The target is a bacterial HAD family acid phosphatase.

Target sequence: MHKAVIFDIDGTLADSRHRLQYIEQQPKQWDKFFSESLKDRYIPAVYNEYKKHKKAGNKIMILTGRPEVQRTITEEWLYKKDIRYDELYMCPNKLTNTPQHEVKEAVILSLILQYKLIAAYDDNELMKPIYNRLNIPFFLVQNNKIKE

Starting binder sequence: MTKEELMDLYRRLYRAWRILSVREVEKYHREGGMSEEQLEEIMRELDKVLEKADKEFERFMRKVEKL

Backbone model:
């Protein structure tokens, strides 16, 4: 069974903080929030982990809470940052009101049937018990750093 | 395994199945397997299936709880 690693995007591979202002005020400017995602910087600490796993020959799985309607712009950003992935898993458009960690858990459960998941990177603390129950090493990203 | 742990496992697996059911229909549409009109019809049918499944799952869980 191939070894695979999981990377979140927002707050993990991508620094989205520069565009939060568009949804922190009323009326929320969702279109600008999403379009500004192309300007996100990558987070160097996480990008270094991506490069390490890519060089080791591990499958790269991207698992994001971004809805499927954002697939094209998300793929563009990943391409611009030279992030080569084997699969991109996004939130179904019908399920955007479902808690993101629950949507992600469903995908992870399907992945363990096909891959040995050896590492996961996410900035959402709610993912910790999910990965812990499955004995998958989890690396929390906070303030653009991987927490020890 | 305790009964509480078994019930929690069943709830997590059922929730995952519900989510994946929706995801796979959207994926099939995205890959060109159906029209927008067909997607709308299939999603209505899936909603009916999920509504019935929810009722039967809750009935089953109440029986497990009584063990």
């Amino acid at each position: 069974m191939h070894k695979a690693v999981i990377f979140d995007i927002d707050g993990t591979l991508a620094d989205s903080r520069h565009r939060l202002q568009y949804i922190e005020q009323q009326p929320k400017q969702w279109d600008k929030f999403f379009s500004e995602s192309l300007k996100d910087r990558y987070i160097p600490a996480v990008y270094n982990e991506y490069k390490k796993h890519k060089k080791a020959g591990n499958k790269i799985m991207i698992l994001t809470g971004r809805p499927e309607v954002q697939r094209t712009i998300t793929e563009e950003w990943l391409y611009k940052k030279d992030i080569r992935y084997d699969e991109l898993y996004m939130c179904p458009n019908k399920l955007t009101n479902t808690p993101q960690h629950e949507v992600k858990e469903a995908v992870i459960l399907s992945l363990i049937l096909q891959y040995k998941l050896i590492a996961a990177y996410d900035d959402n603390e709610l993912m910790k018990p999910i990965y812990n129950r499955l004995n998958i090493p989890f690396f929390l990203v906070q303030n653009n750093k991987i927490k020890e | 395994m305790t009964k509480e742990e078994l019930m929690d496992l069943y709830r997590r697996l059922y929730r995952a199945w519900r989510i994946l059911s929706v995801r796979e229909v959207e994926k099939y549409h995205r890959e060109g397997g159906m029209s927008e009109e067909q997607l709308e019809e299939i999603m209505r049918e899936l909603d009916k299936v999920l509504e019935k499944a929810d009722k039967e799952f809750e009935r089953f869980m109440r029986k497990v709880e009584k063990l």

All structures and outcomes here are computational predictions about the binding interface, not measurements.

## Design 1: Y10P and M43N

Is predicted binding enhanced by the binder mutations Y10P and M43N together? No, it is essentially unaltered, and the starting design remains the baseline for comparison.

Position 10, in the binder's first helix, has no stable contact with the target as tyrosine or proline. In the second helix, M43 rests against target K94, which the shorter asparagine only grazes.

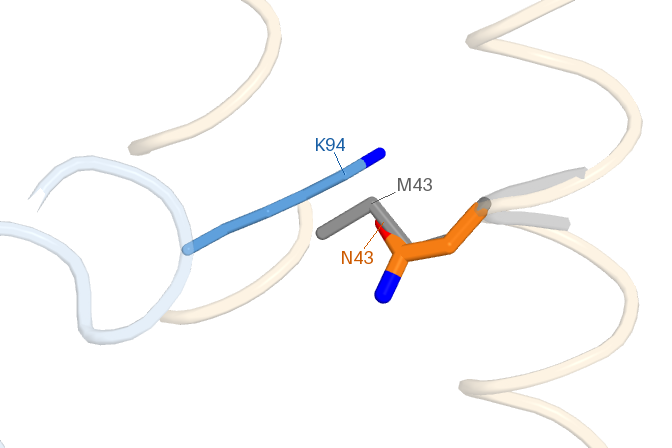
M43N beside target K94, with the old side chain in gray, the new one in orange and the target in blue. In every panel, a dashed line is a polar contact in that particular model; the text goes by what most predictions agree on, which may be fewer bonds.

## Design 2: E26D

Gain, loss or no change from E26D? A predicted loss.

E26, in the binder's first helix, lies against target loop residues P92 and N93 and hydrogen bonds to the backbone of N93 and K94. Aspartate keeps the charge but is one carbon shorter, apparently too short to reach. It loses these contacts and sits near target E68, where like charges may repel, although binder R30 gains contact with E68.

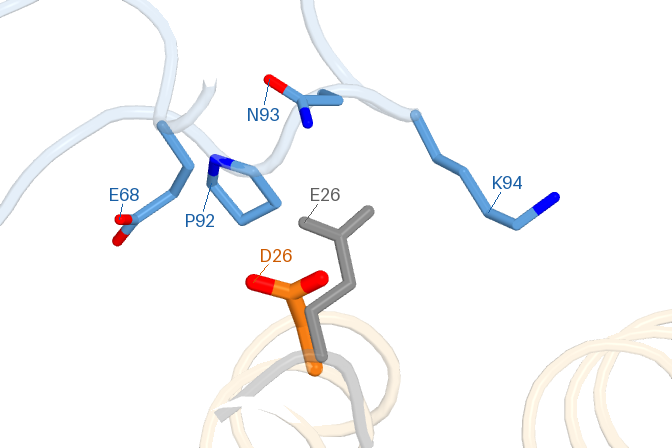
E26D with target E68, P92, N93 and K94.

## Design 3: R15H

Does R15H improve predicted binding? No, it makes it worse.

From the binder's first helix, R15 forms salt bridges with E102 and E105 on a target helix. Histidine still touches E102 and hydrogen bonds to it, but both salt bridges disappear. A shorter, mostly neutral side chain seems a poor match for this acidic pair.

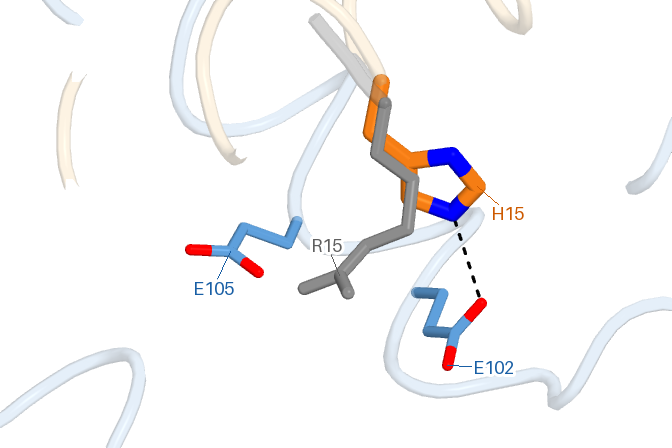
R15H with target E102 and E105.

## Design 4: R30N

Rank R30N against the baseline: which is predicted to bind more strongly? The baseline, by a wide margin.

R30, late in the binder's first helix, forms a salt bridge with target E68 and lies against target R71 despite their shared positive charge. With asparagine, the binder cannot be placed confidently on the target. Losing the salt bridge is a plausible cause, but there are no reliable new contacts to inspect.

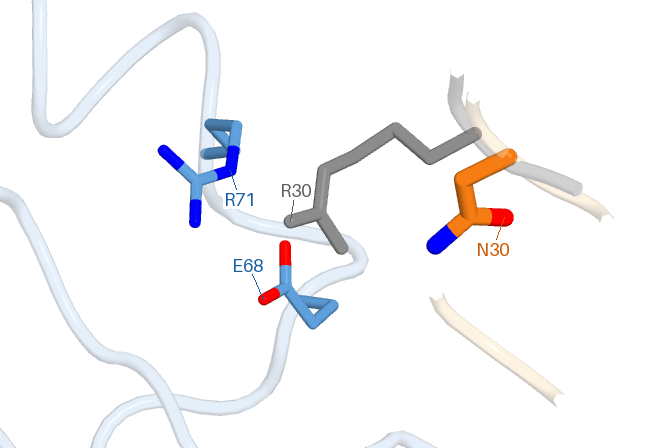
R30N with target E68 and R71.

## Design 5: M43F

Is predicted binding enhanced by M43F? Yes, it is enhanced, and F43 joins the baseline.

Methionine and phenylalanine both reach from the binder's second helix to target K94, so the partner is unchanged. The aromatic ring may offer a broader, firmer surface for the lysine's hydrocarbon stem.

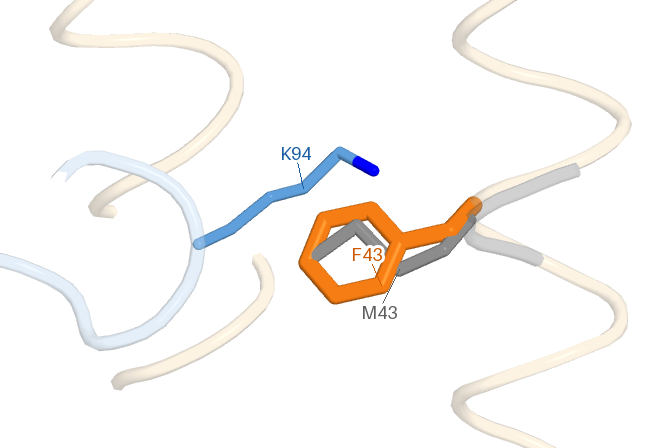
M43F with target K94.

## Design 6: V22T

Gain, loss or no change from V22T? A loss in modelled binding.

V22, in the binder's first helix, nestles against target loop residues K94 and L95. Threonine has nearly the same shape and keeps both contacts, but replaces a methyl group with a hydroxyl. That polar group is probably less suited to the nonpolar parts of these neighbors.

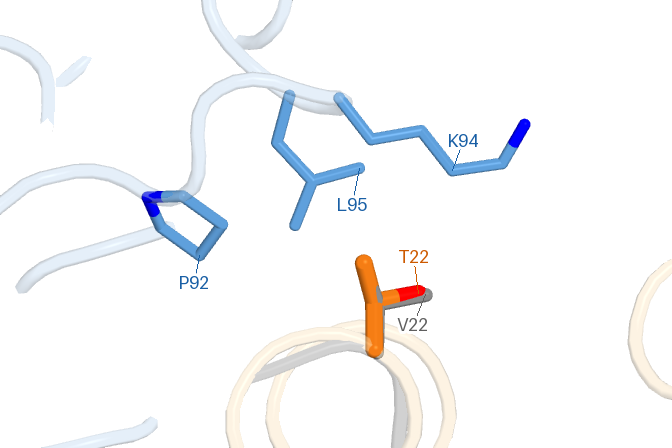
V22T with target P92, K94 and L95.

## Design 7: I19F

Does I19F improve binding to the target? No, it is predicted to weaken it.

I19, in the binder's first helix, fits among target L95, E102, V103 and A106. Phenylalanine touches all of these and adds T98. An extra contact need not mean a better fit, and the ring may be too bulky for this site.

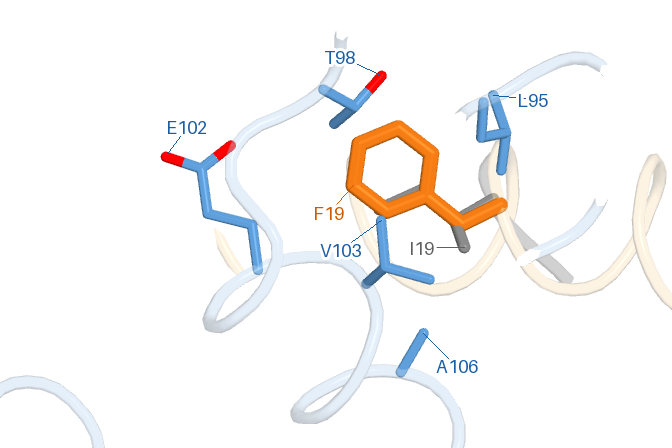
I19F with target L95, T98, E102, V103 and A106.

## Design 8: A16N

Which is expected to bind more strongly, A16N or the baseline? The baseline, and the gap is large.

Binder A16 meets target A106 where the first helix lies against a target helix. Asparagine keeps that contact and extends to target L109. Facing alanines let helices approach closely, so a larger, polar side chain probably crowds the junction.

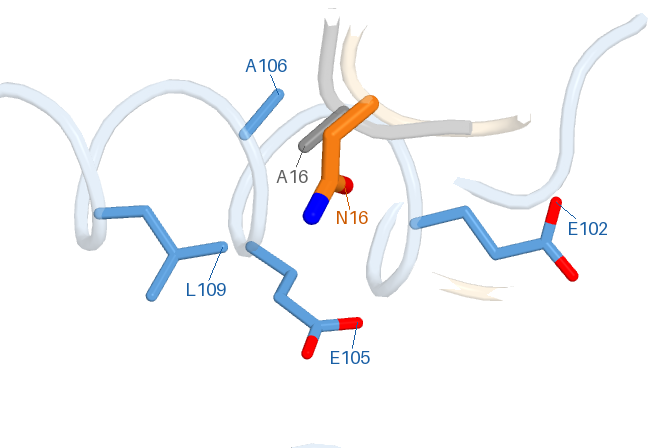
A16N with target E102, E105, A106 and L109.

## Design 9: R15P

Is modelled binding enhanced by R15P? No, it is diminished.

The binder arginine's salt bridges to target E102 and E105 vanish, and proline makes no lasting contact in their place. Proline also lacks the backbone hydrogen used in helical hydrogen bonding, so it may disturb the first helix.

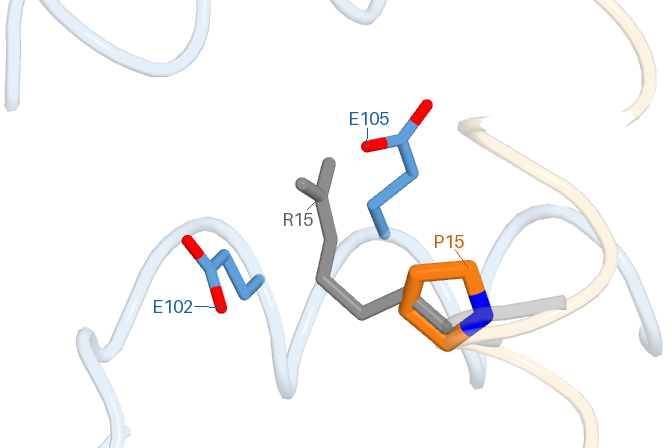
R15P with target E102 and E105.

## Design 10: R23M

Gain, loss or no change from R23M? A predicted gain, so the baseline now carries M23 along with F43.

Before the mutation, R23 in the binder's first helix touches target P92 and V107, and methionine touches the same pair. Both partners are nonpolar, so a flexible, uncharged side chain probably covers them without the cost of partly burying a charge.

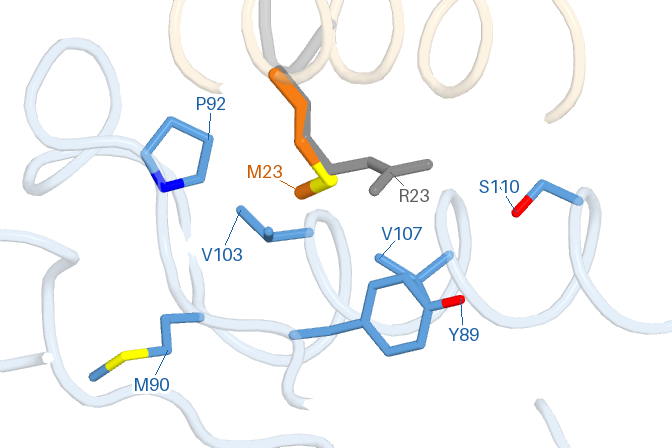
R23M with target Y89, M90, P92, V103, V107 and S110.

## Design 11: V22M

Does V22M improve computed binding? No, it makes it much worse.

Methionine meets target K94 and L95 just as the binder's valine does, so the contacts alone do not explain the drop. Taken with V22T, the result suggests that this position needs a compact shape as well as nonpolar chemistry.

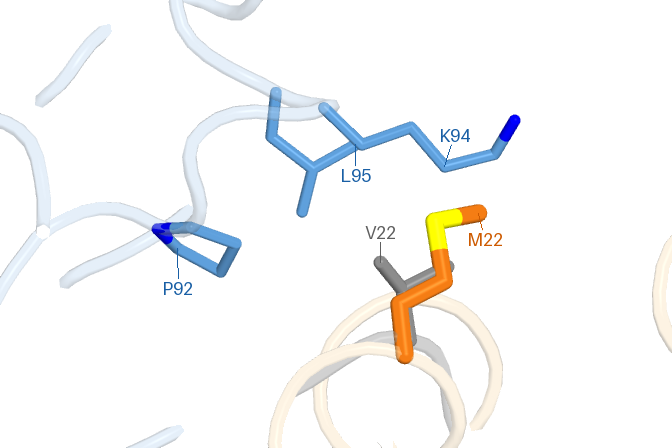
V22M with target P92, K94 and L95.

## Design 12: M23W and R30N

Rank the combination of M23W and R30N against the baseline: which binds more strongly? The baseline is predicted to be far stronger.

In the baseline, M23 covers target P92 and V107, while R30 pairs with target E68 and touches R71. The variant has no reliably predicted position on the target. R30N alone does similar damage in design 4 and could account for this, leaving the tryptophan's own effect unknown.

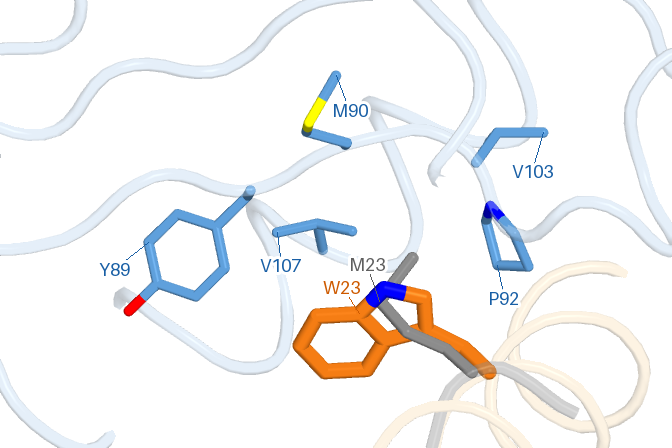
M23W with target Y89, M90, P92, V103 and V107.

## Design 13: R15P revisited

Is predicted binding enhanced by R15P now that the baseline carries M23? No, it is again diminished.

Proline gives up the salt bridges to target E102 and E105 without a stable replacement, and binder R12 also loses its close packing against E105. The improvement at position 23 does not appear to make R15 dispensable.

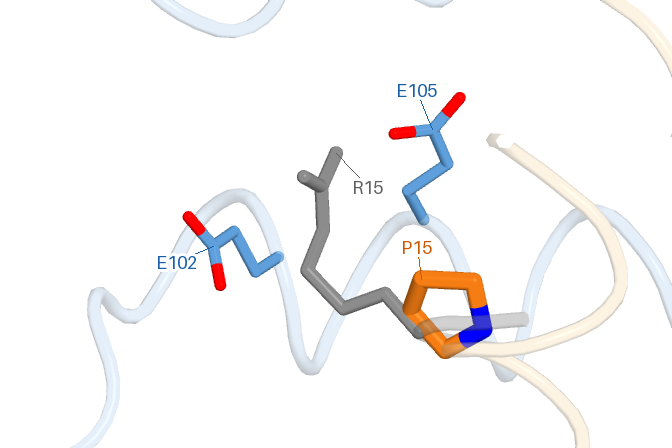
R15P beside target E102 and E105.

## Design 14: Y28F

Gain, loss or no change from Y28F? Essentially no predicted change, and the baseline keeps Y28.

Neither ring holds a contact with the target from this position in the binder's first helix, which may be why the hydroxyl matters little. Binder R12 loses its packing against target E105 here too, with no evident cost.

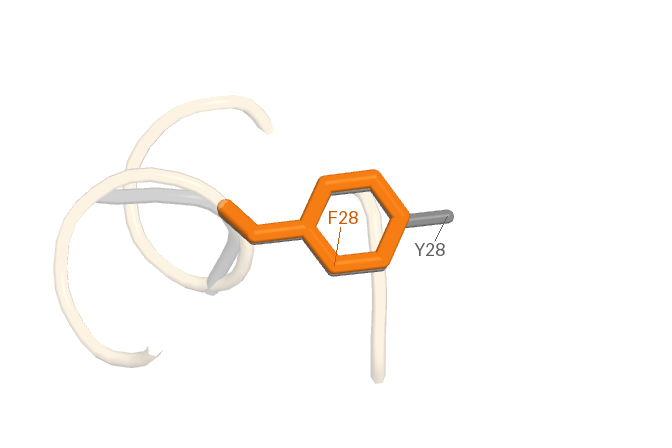
Y28F, with no target residue near enough to be drawn.

## Design 15: A16I

Does A16I improve predicted binding? No, it makes it far worse.

Like asparagine, isoleucine keeps the alanine's contact with target A106 and adds L109. Farther along the helix, binder E26 no longer rests against target N93. Since polar and nonpolar replacements both do badly, size is the likelier problem at position 16.

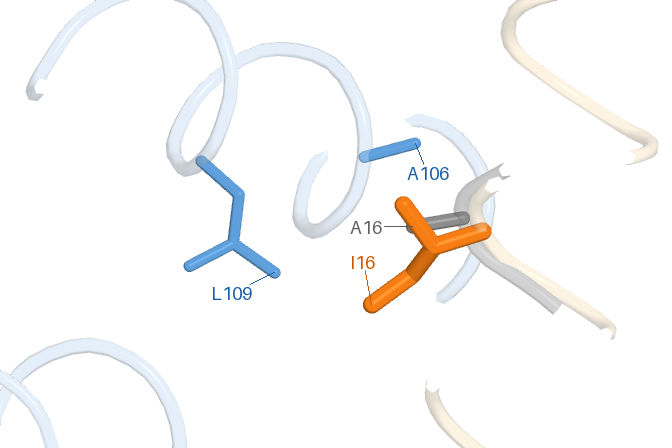
A16I with target A106 and L109.

## Design 16: M23Y

Rank M23Y against the baseline: which has the stronger modelled binding? The baseline does.

Tyrosine retains methionine's contacts with target P92 and V107, reaches Y89 and hydrogen bonds to the backbone of M90. Elsewhere, binder R30 gains packing against target E68, while binder R12 loses it against target E105. The contacts give no clear reason for the decline, though the rigid ring may fit less comfortably than flexible methionine.

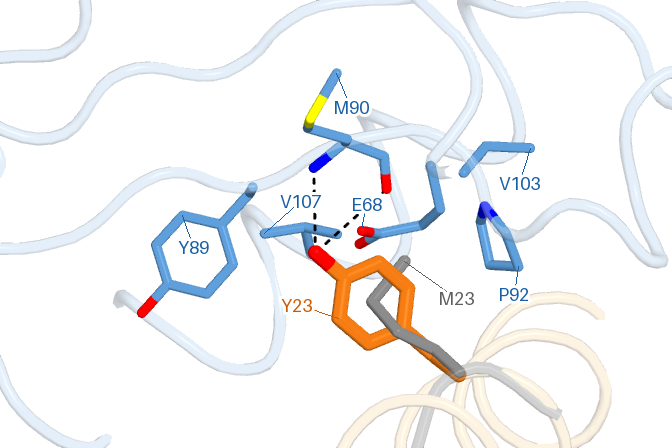
M23Y with target E68, Y89, M90, P92, V103 and V107.

## Design 17: Y14H and L50F

Is predicted binding enhanced by Y14H together with L50F? Yes, and both mutations enter the baseline.

Position 14 is in the binder's first helix and position 50 in its second, and neither consistently touches the target before or after. Binder V22, however, gains a contact with target P92. The pair may subtly adjust how the helices sit, but neither mutation can be credited alone.

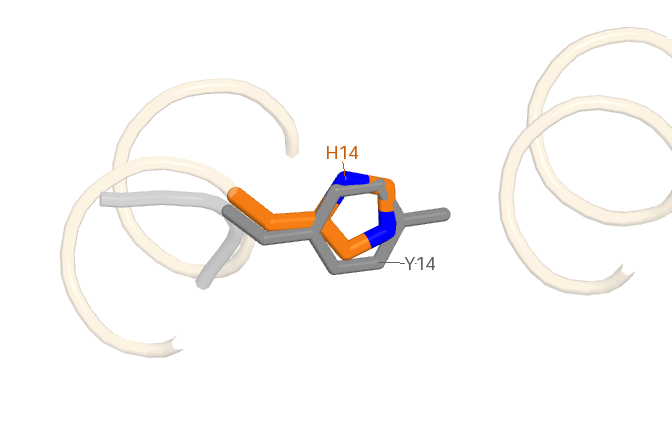
Y14H, with no target residue close enough to be drawn.

## Design 18: E26N and F43W

Gain, loss or no change from E26N with F43W? A predicted loss, so neither is kept.

Binder N26 only brushes target E68 and P92, giving up glutamate's close fit against P92 and N93 and its hydrogen bonds to the N93 and K94 backbone. Binder W43 meets target K94 as phenylalanine does. The lost hydrogen bonds echo E26D and are a plausible cause, but the two mutations' effects cannot be separated.

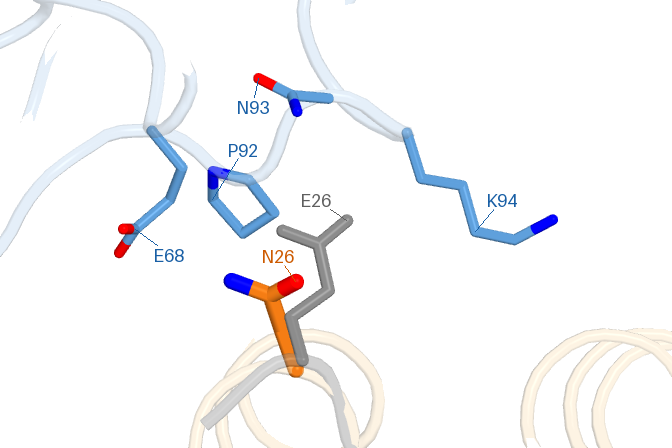
E26N with target E68, P92, N93 and K94.

## The resulting binder

The best overall is design 17, which carries Y14H, R23M, M43F and L50F and is predicted to bind far better than the starting design.

Final binder sequence: MTKEELMDLYRRLHRAWRILSVMEVEKYHREGGMSEEQLEEIFRELDKVFEKADKEFERFMRKVEKL

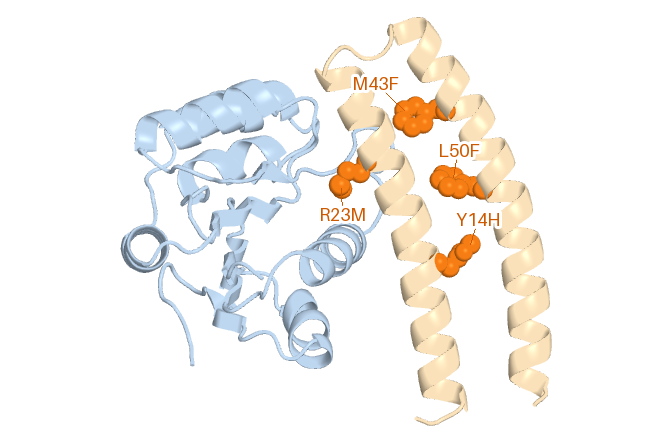
The whole final complex, with the target in pale blue, the binder in pale orange and the side chains that differ from the start as orange spheres.

## What this target wants

The predictions favor a binder whose first helix presents a closely fitted nonpolar center. That means tiny A16 against target A106, branched I19 among target L95, E102, V103 and A106, compact V22 against the target loop at P92, K94 and L95, and flexible, uncharged M23 over target P92 and V107.

On either side, they favor long, charged side chains: R15 for target E102 and E105, E26 for the backbone of target N93 and K94, and R30 for target E68. On the second helix, phenylalanine is preferred to methionine at position 43, beside target K94. Binder R12 and D47 add salt bridges to target E105 and K94 respectively, though their importance is untested. H14 and F50 are favored as a pair, apparently indirectly.

The predictions argue against extra bulk at binder positions 16, 19 and 22, a hydroxyl at 22, tyrosine at 23, and shortening or neutralizing the side chains at 15, 26 and 30. At this site, they favor matching size and chemistry over simply touching more of the target.